Client: Which surface of the target does this nanobody cover? The target is a SnoaL-like domain-containing protein from Chloroflexota.

Target sequence: MRPSLAWALILLLLPAGCAGRPDDRAAILDLLRQEAQGVVAQDLGALMVLWAEDAVVTDAAHTPDDPSDDLVWRGRDAIRDRYVHLVFPGGAKEAGPLDVRIEVRGDRATAWSTTHIGEEIAPGGDRWTFVRRGGRWLLESLTYNLEPPP

Starting nanobody: QVQLQQSGGGLVQAGGSLRLSCAASGRTLYVPVIGWFRQAPGKEREFVGGIRTRSGTTTYADSVRGRFTISRDDAKATVYLQMNSLKPEDTAVYYCATKLGPGYSLALESMTIWGQGTQVTVSS

In silico complex, binder last:
Amino acid sequence: MRPSLAWALILLLLPAGCAGRPDDRAAILDLLRQEAQGVVAQDLGALMVLWAEDAVVTDAAHTPDDPSDDLVWRGRDAIRDRYVHLVFPGGAKEAGPLDVRIEVRGDRATAWSTTHIGEEIAPGGDRWTFVRRGGRWLLESLTYNLEPPP
Amino acid sequence: QVQLQQSGGGLVQAGGSLRLSCAASGRTLYVPVIGWFRQAPGKEREFVGGIRTRSGTTTYADSVRGRFTISRDDAKATVYLQMNSLKPEDTAVYYCATKLGPGYSLALESMTIWGQGTQVTVSS
Repeated sequence: MRPSLAWALILLLLPAGCAGRPDDRAAILDLLRQEAQGVVAQDLGALMVLWAEDAVVTDAAHTPDDPSDDLVWRGRDAIRDRYVHLVFPGGAKEAGPLDVRIEVRGDRATAWSTTHIGEEIAPGGDRWTFVRRGGRWLLESLTYNLEPPP
Repeated sequence: QVQLQQSGGGLVQAGGSLRLSCAASGRTLYVPVIGWFRQAPGKEREFVGGIRTRSGTTTYADSVRGRFTISRDDAKATVYLQMNSLKPEDTAVYYCATKLGPGYSLALESMTIWGQGTQVTVSS
């Protein structure tokens, strides 16, 4: 009689790529810091490398339940135009979102923050999304002016 | 890139009405608010009222609430200040203003682009 071969060694491996990496939160916070620094410095070159090619910026006009009055900038060329013609003329000397909360899911992330640009401080004003491509985190979207008027 | 041209104003008796106009030209898509301010002789410039240009939401100083109304005509890129029940203490130079940048503040110190001003005189 031959002996039985019954070794079942096994690991069913699930892909780990859906979980956030230990340094993802730090990288995303650094993206937000770089965006704020670029705004204050008016450094268009530093800003434009942060955005995904298909990125979108939306001004919700403090009417988050009414998208019909939103302003939307789609893609890098429109986002560049927004910096040059809307953001830089505001002349902010300080910027940087406050109270940042981040959720990472694999190669995507979402953040919520208090708007801070110049004298504008608006709790609950920002929603950011991020995508990781080619080993780098990029800004995918910003929706701002989300807080309804008082 | 944005200019504001005012019109209206003049002399009126107490209890009367006037309408001021503020026409925006240039990159008007980037005009988030129009604020109305006034400056009486010997006084600081003060907020009167304002409008968020996309939503149409208005706000007013307490001294004018219920007497002044702000409206807009989007086709003409023009904002109006309707002033009713005018009093001698409403006598001032009236200015419209807007700000640059992505925010919607109506604070005096946020305003970077001003109309030329128009005199309103309310006689007793």

Consultant: It covers a patch of strands, loops and helix that mixes acidic residues, such as target Asp59 and Asp81, with hydrophobic ones, such as target Leu71, Trp73 and Leu86. Nothing here is measured; all structures and outcomes are predictions. Numbering is sequential along each chain, following no antibody scheme.

Client: Binder Gly101 makes a backbone-to-backbone hydrogen bond with target Leu86. Binder Tyr104 hydrogen-bonds to target Asp59 and rests against Ala61, His62 and Asn145. How does p.Gly101Phe with p.Tyr104Thr stack up against the start?

Consultant: Far behind in predicted binding, so the start remains the working design. No reliable binding arrangement emerges. Phenylalanine may crowd the loop, or threonine may fall short of tyrosine's partners.

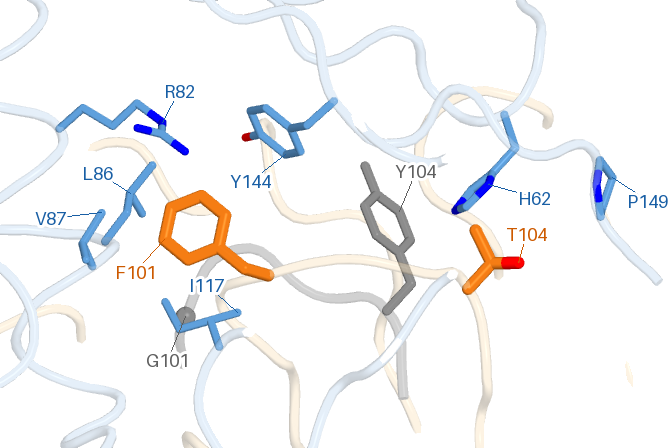
Binder p.Gly101Phe and p.Tyr104Thr near target His62 and Leu86, with old side chains gray, new ones orange and target residues blue. Throughout, dashed lines are the polar contacts of just the one model drawn; some don't hold up in repeat predictions, and the text doesn't count them.

Client: Binder Ser55, in CDR2, grazes target Thr63 and Asp69. Any binding benefit from p.Ser55Asn?

Consultant: No benefit and no harm predicted, so serine stays. Asparagine brushes the same residues plus target Ala61, probably too lightly to matter.

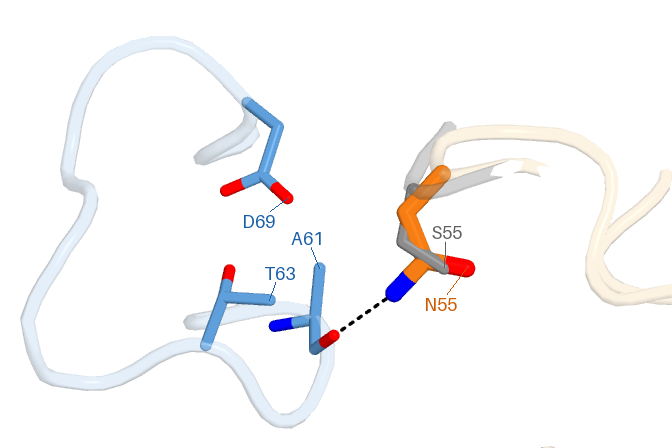
Binder p.Ser55Asn with target Ala61, Thr63 and Asp69.

Client: Binder Arg27 lies against target His85 and hydrogen-bonds to it. Binder Arg54 bonds to the target's Asp69 backbone and contacts Leu71. How does p.Arg27Tyr with p.Arg54Gln look for binding?

Consultant: Poor; predicted binding deteriorates sharply, and the variant has no dependable placement. Losing positive charge near an acidic surface may hurt, though neither substitution is isolated.

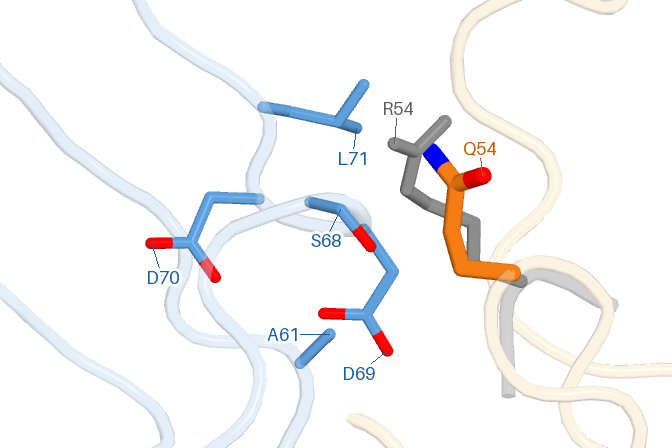
Binder p.Arg54Gln with target Asp69, Asp70 and Leu71.

Client: Binder Gly101 bonds to target Leu86, while binder Glu109 skims target Glu119. Predict the effect of p.Gly101Pro with p.Glu109Asp on complex formation.

Consultant: It is predicted to be strongly disfavored, with no trustworthy contacts to read. Proline restricts the backbone and lacks an amide hydrogen, which could disrupt the bond, but the aspartate may contribute too.

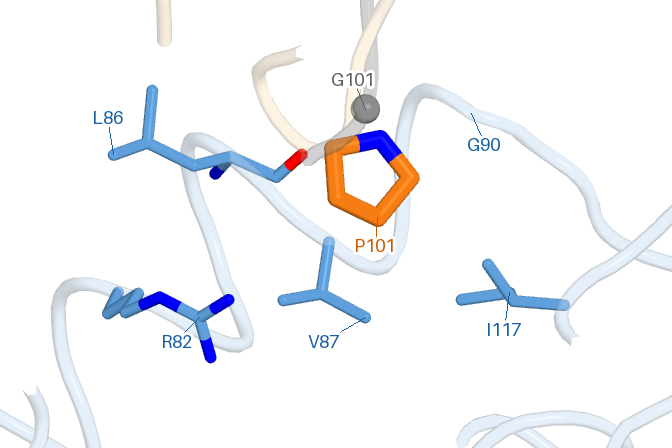
Binder p.Gly101Pro with target Leu86, Val87 and Ile117.

Client: Binder Ser105 lightly touches target Glu120, and binder Ser110 hydrogen-bonds to target Glu119. Label p.Ser105Val with p.Ser110Asp as a gain, loss or neutral for binding.

Consultant: A large predicted loss. The complex is too uncertain to interpret, though aspartate beside a target glutamate could cause repulsion.

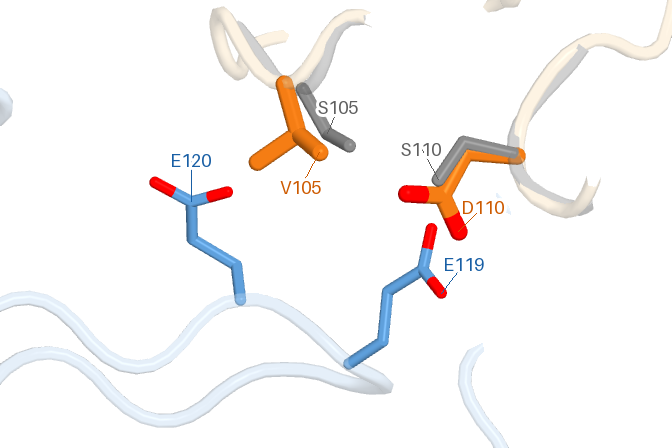
Binder p.Ser105Val and p.Ser110Asp overlaid on the earlier design's pose, with target Glu119 and Glu120.

Client: Binder Arg54 holds the target's Asp69 backbone, and binder Tyr104 bonds to target Asp59. How does p.Arg54Asp with p.Tyr104Leu compare with the working design?

Consultant: Far behind in computed binding, without a convincing fit. Aspartate may repel the target's acidic loop, and leucine cannot supply tyrosine's hydrogen bond.

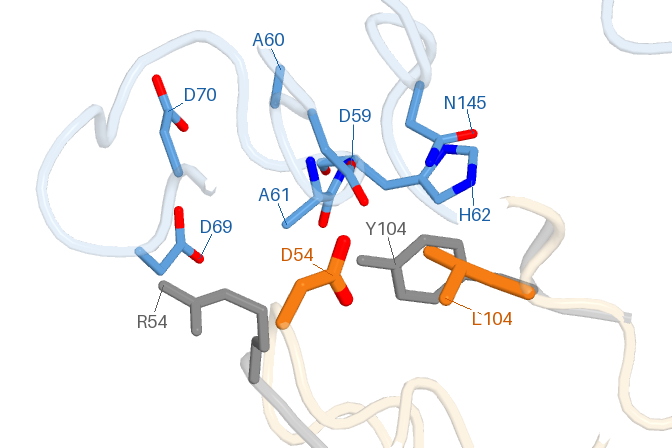
Binder p.Arg54Asp and p.Tyr104Leu overlaid on the earlier design's pose, with target Asp59, His62 and Asp69.

Client: In CDR1, binder Leu29 leans on target Leu71, while binder Pro32 has no lasting target contact. Any binding benefit from p.Leu29Pro with p.Pro32Leu?

Consultant: Yes, a predicted benefit, and this becomes the working design. Pro29 only grazes target Leu71, and Leu32 brushes target Asp59, Leu71 and Leu86. However, binder Tyr30 gains a hydrogen bond to target Trp73, and binder Pro102 settles against target Leu86. Relocating the proline may reshape the loop and seat other residues better; the credit belongs to the pair.

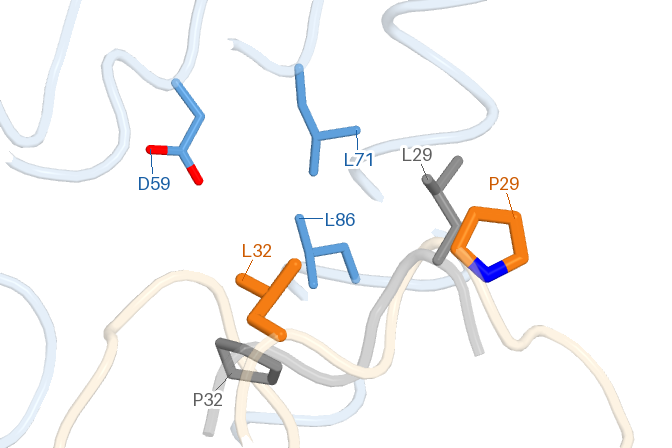
Binder p.Leu29Pro and p.Pro32Leu with target Asp59, Leu71 and Leu86.

Client: Binder Gly101 pairs its backbone with that of target Leu86. How does p.Gly101Leu look for binding?

Consultant: Poor; modelled binding deteriorates greatly, and no credible complex forms. This variant isolates position 101. Together with the phenylalanine and proline variants, it suggests that the site lacks room for a side chain or needs glycine's backbone freedom.

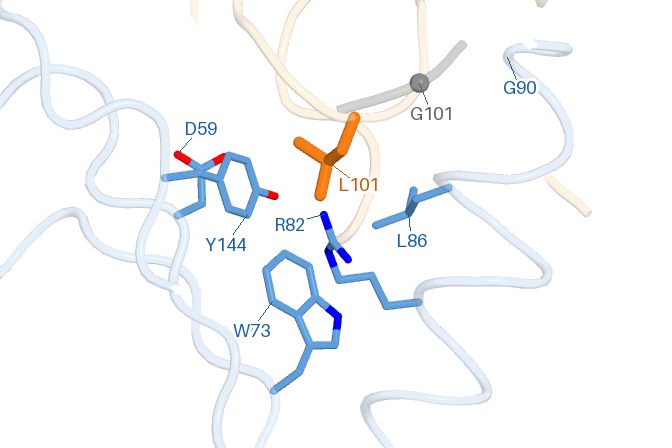
Binder p.Gly101Leu with target Trp73, Leu86 and Tyr144.

Client: Binder Arg52 and Tyr104 both rest on target His62, and the tyrosine bonds to target Asp59. What do you predict for complex formation with p.Arg52His and p.Tyr104Lys?

Consultant: It is predicted to be disfavored. His52 hardly reaches target His62. Lys104 forms a salt bridge with target Asp59, contacts His62 and Asn145, and bonds through its backbone to target Glu120. The charge pairing apparently fails to repay the packing lost across these positions.

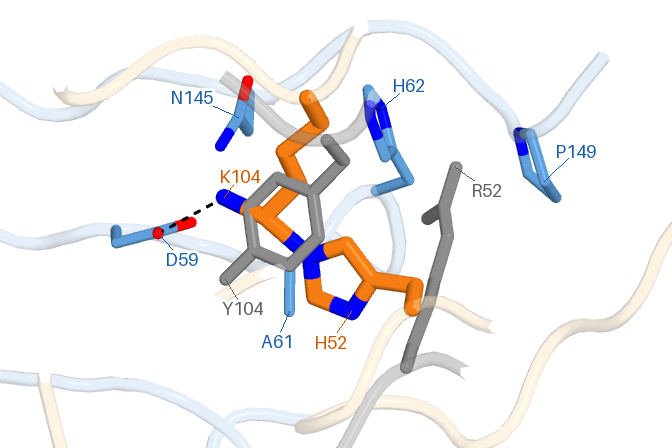
Binder p.Arg52His and p.Tyr104Lys with target Asp59, His62 and Asn145.

Client: Binder Gly103, in CDR3, just brushes target Glu120. Is p.Gly103Met a gain, loss or neutral for binding?

Consultant: A predicted gain, and it joins the working design. Methionine lies against target Thr115, Ile117 and Glu120. Its flexible, nonpolar side chain probably covers strand surface that glycine leaves bare.

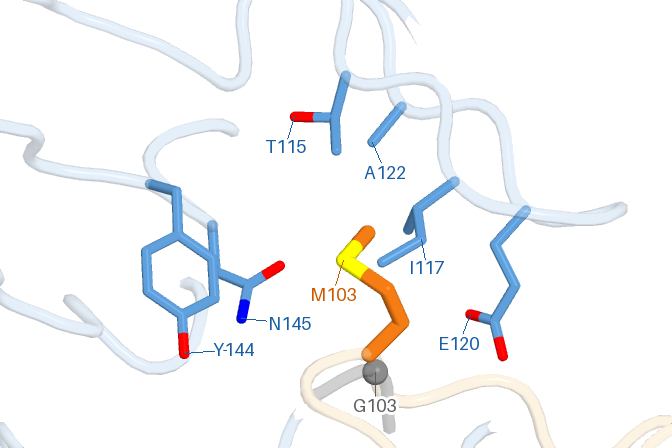
Binder p.Gly103Met with target Thr115, Ile117 and Glu120.

Client: Binder Tyr30 hydrogen-bonds to target Trp73 and Asp81 and nestles against Trp73, His85 and Leu86. Binder Tyr104 bonds to target Asp59 and presses against its neighbors. How does p.Tyr30Met with p.Tyr104Phe stack up against the working design?

Consultant: Far behind in predicted binding. Met30 retains only target Leu86, and Phe104 makes just a backbone bond to target Glu120. Bonds from binder Arg54 to target Asp70 and from binder Pro102 to target Asn145 also disappear. The tyrosine hydroxyls may help position the loops, though their roles are not separated here.

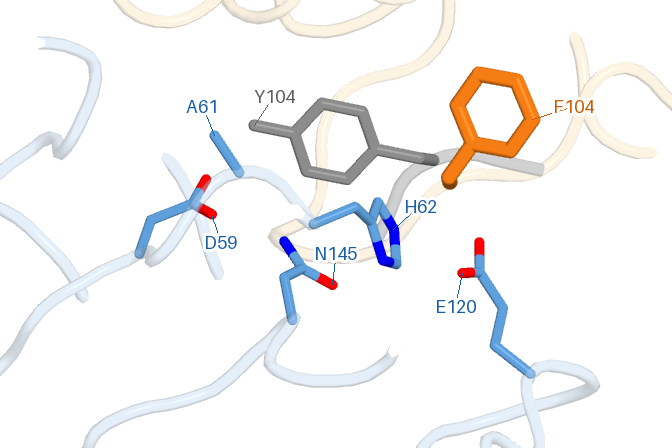
Binder p.Tyr104Phe with target Asp59, His62 and Glu120.

Client: Binder Arg54 now bonds to the backbones of target Asp69 and Asp70, and binder Leu100 sits on target Pro89. Any binding benefit from p.Arg54Gly with p.Leu100Phe?

Consultant: None; the pair is a predicted liability. Phe100 keeps target Pro89, but Gly54 makes no persistent contact. Binder Arg27 loses target His85, and binder Tyr30 loses its bond to target Trp73. These losses seem to outweigh new contacts from binder Leu32 to target Leu86 and binder Arg52 to target Ala61.

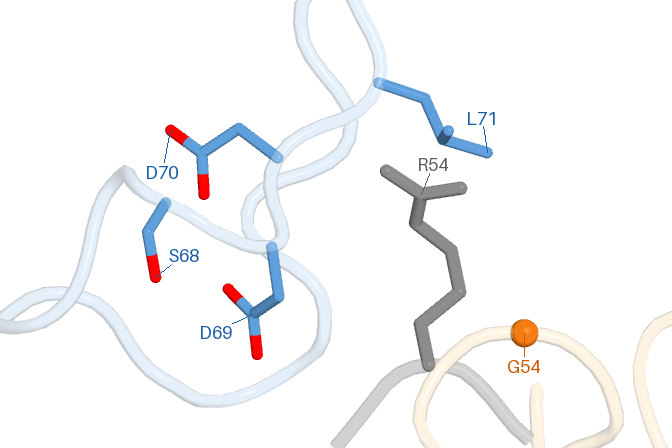
Binder p.Arg54Gly with target Asp69, Asp70 and Leu71.

Client: Binder Leu32 makes glancing contact with target Asp59 and Leu71. How does p.Leu32Arg look for binding?

Consultant: Poor; expected binding falls steeply. Arginine forms a salt bridge with target Asp59, hydrogen-bonds to Tyr144 and contacts Leu71 and Leu86, while binder Pro102 loses target Leu86. The contacts alone do not explain so large a drop. Burying a bulky charged group may cost more than its bonds return.

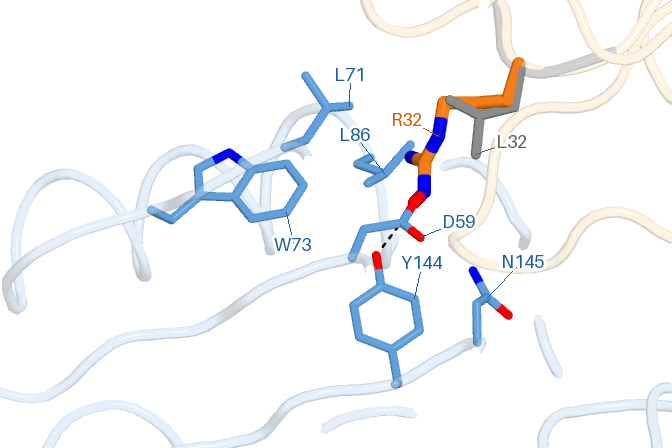
Binder p.Leu32Arg with target Asp59, Leu86 and Tyr144.

Client: Binder Tyr30 bonds to target Trp73 and Asp81, and binder Leu32 skims target Asp59 and Leu71. Predict how p.Tyr30Phe with p.Leu32Ile affects complex formation.

Consultant: It is predicted to be disfavored. Phe30 keeps target His85 and Leu86 but loses the hydrogen bonds, and Ile32 has no regular partner. Binder Arg54 releases target Asp69 and Asp70, although binder Arg52 gains a bond to the target's Ala61 backbone. The missing hydroxyl is a plausible cause, but isoleucine's branching could also shift the loop.

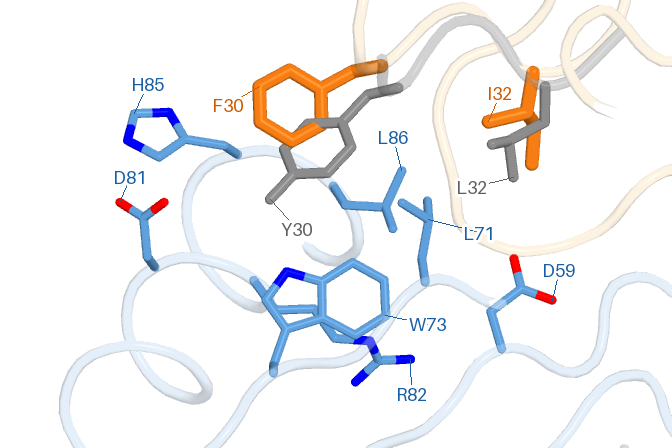
Binder p.Tyr30Phe and p.Leu32Ile with target Trp73, Asp81 and Leu86.

Client: Binder Arg52 rests on target His62, and binder Ser55 grazes target Thr63 and Asp69. Label p.Arg52Met with p.Ser55Asn as a gain, loss or neutral for binding.

Consultant: A predicted gain, and both enter the working design. Met52 contacts target His62 and Pro149. Asn55 hydrogen-bonds to the target's Ala61 backbone and lies against Thr63, while binder Arg54 loses its packing against target Asp69. Since asparagine alone is neutral in the starting design, methionine may supply the benefit or help asparagine settle, but no variant isolates it.

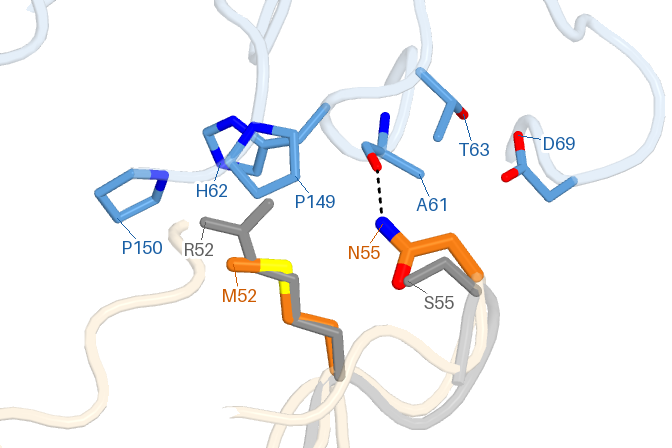
Binder p.Arg52Met and p.Ser55Asn with target Ala61, His62, Thr63 and Pro149.

Client: Binder Asn55 engages target Ala61 and Thr63, and binder Ser110 now only brushes target Glu120. How does p.Asn55Ser with p.Ser110Ile compare with the working design?

Consultant: Roughly level in predicted binding, so neither is kept. Ser55 makes only faint contacts, while Ile110 rests against target Glu120. Binder Ser105 also gains packing and a backbone bond there, and binder Arg54 settles back against target Asp69. Gains and losses may cancel.

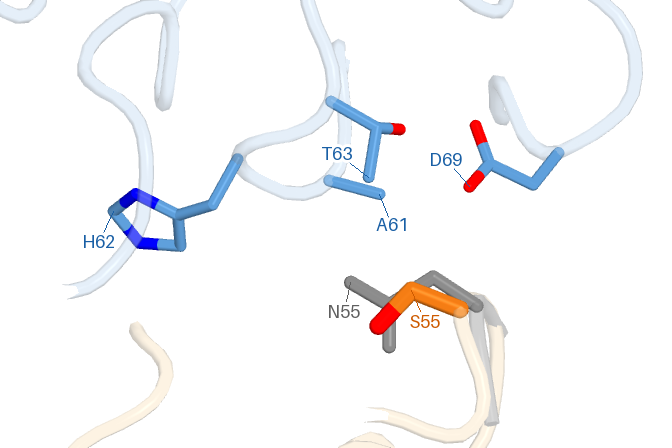
Binder p.Asn55Ser with target Ala61, Thr63 and Asp69.

Client: Which design comes out best overall?

Consultant: The one carrying p.Leu29Pro, p.Pro32Leu, p.Arg52Met, p.Ser55Asn and p.Gly103Met. Its predicted binding is far better than the start's, and its interface is modelled with confidence.

Final sequence: QVQLQQSGGGLVQAGGSLRLSCAASGRTPYVLVIGWFRQAPGKEREFVGGIMTRNGTTTYADSVRGRFTISRDDAKATVYLQMNSLKPEDTAVYYCATKLGPMYSLALESMTIWGQGTQVTVSS

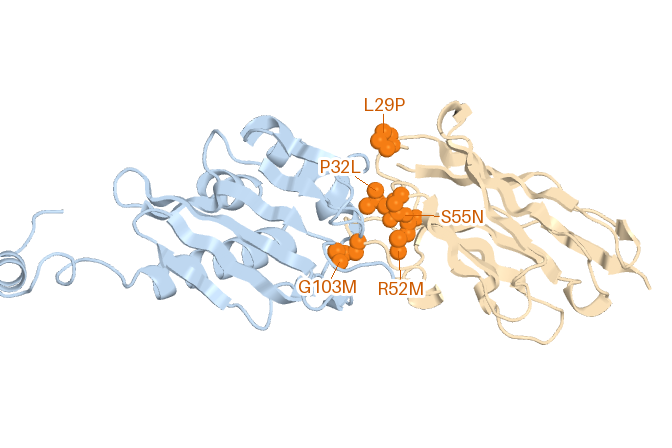
The whole final complex, with the target pale blue, the binder pale orange and side chains that differ from the start as orange spheres.

Client: What does this target want from a binder?

Consultant: In CDR3, the predictions favor Gly101 against the target's Leu86 backbone, Pro102 among target Leu86, Val87, Ile117 and Tyr144, and a flexible nonpolar methionine at 103 over target Thr115 and Ile117. Alongside, binder Leu100 covers target Pro89, and binder Lys99 forms a salt bridge with target Glu120.

They also favor tyrosines at binder positions 30 and 104, combining ring packing with hydrogen bonds to target Asp81 and Asp59, respectively. Binder Arg27 suits target His85, and binder Arg54 suits the acidic loop at target Asp69 and Asp70. Binder Pro29 with Leu32 appears to shape CDR1, while nonpolar Met52 with polar Asn55 fits around target His62. The preferences at these positions rest largely on paired substitutions, so individual roles are less certain.

The predictions argue against a side chain at binder position 101, arginine at 32 and, more tentatively, new acidic residues facing the target's own. They favor preserving close packing and tyrosine hydrogen bonds over trading them for a salt bridge to target Asp59.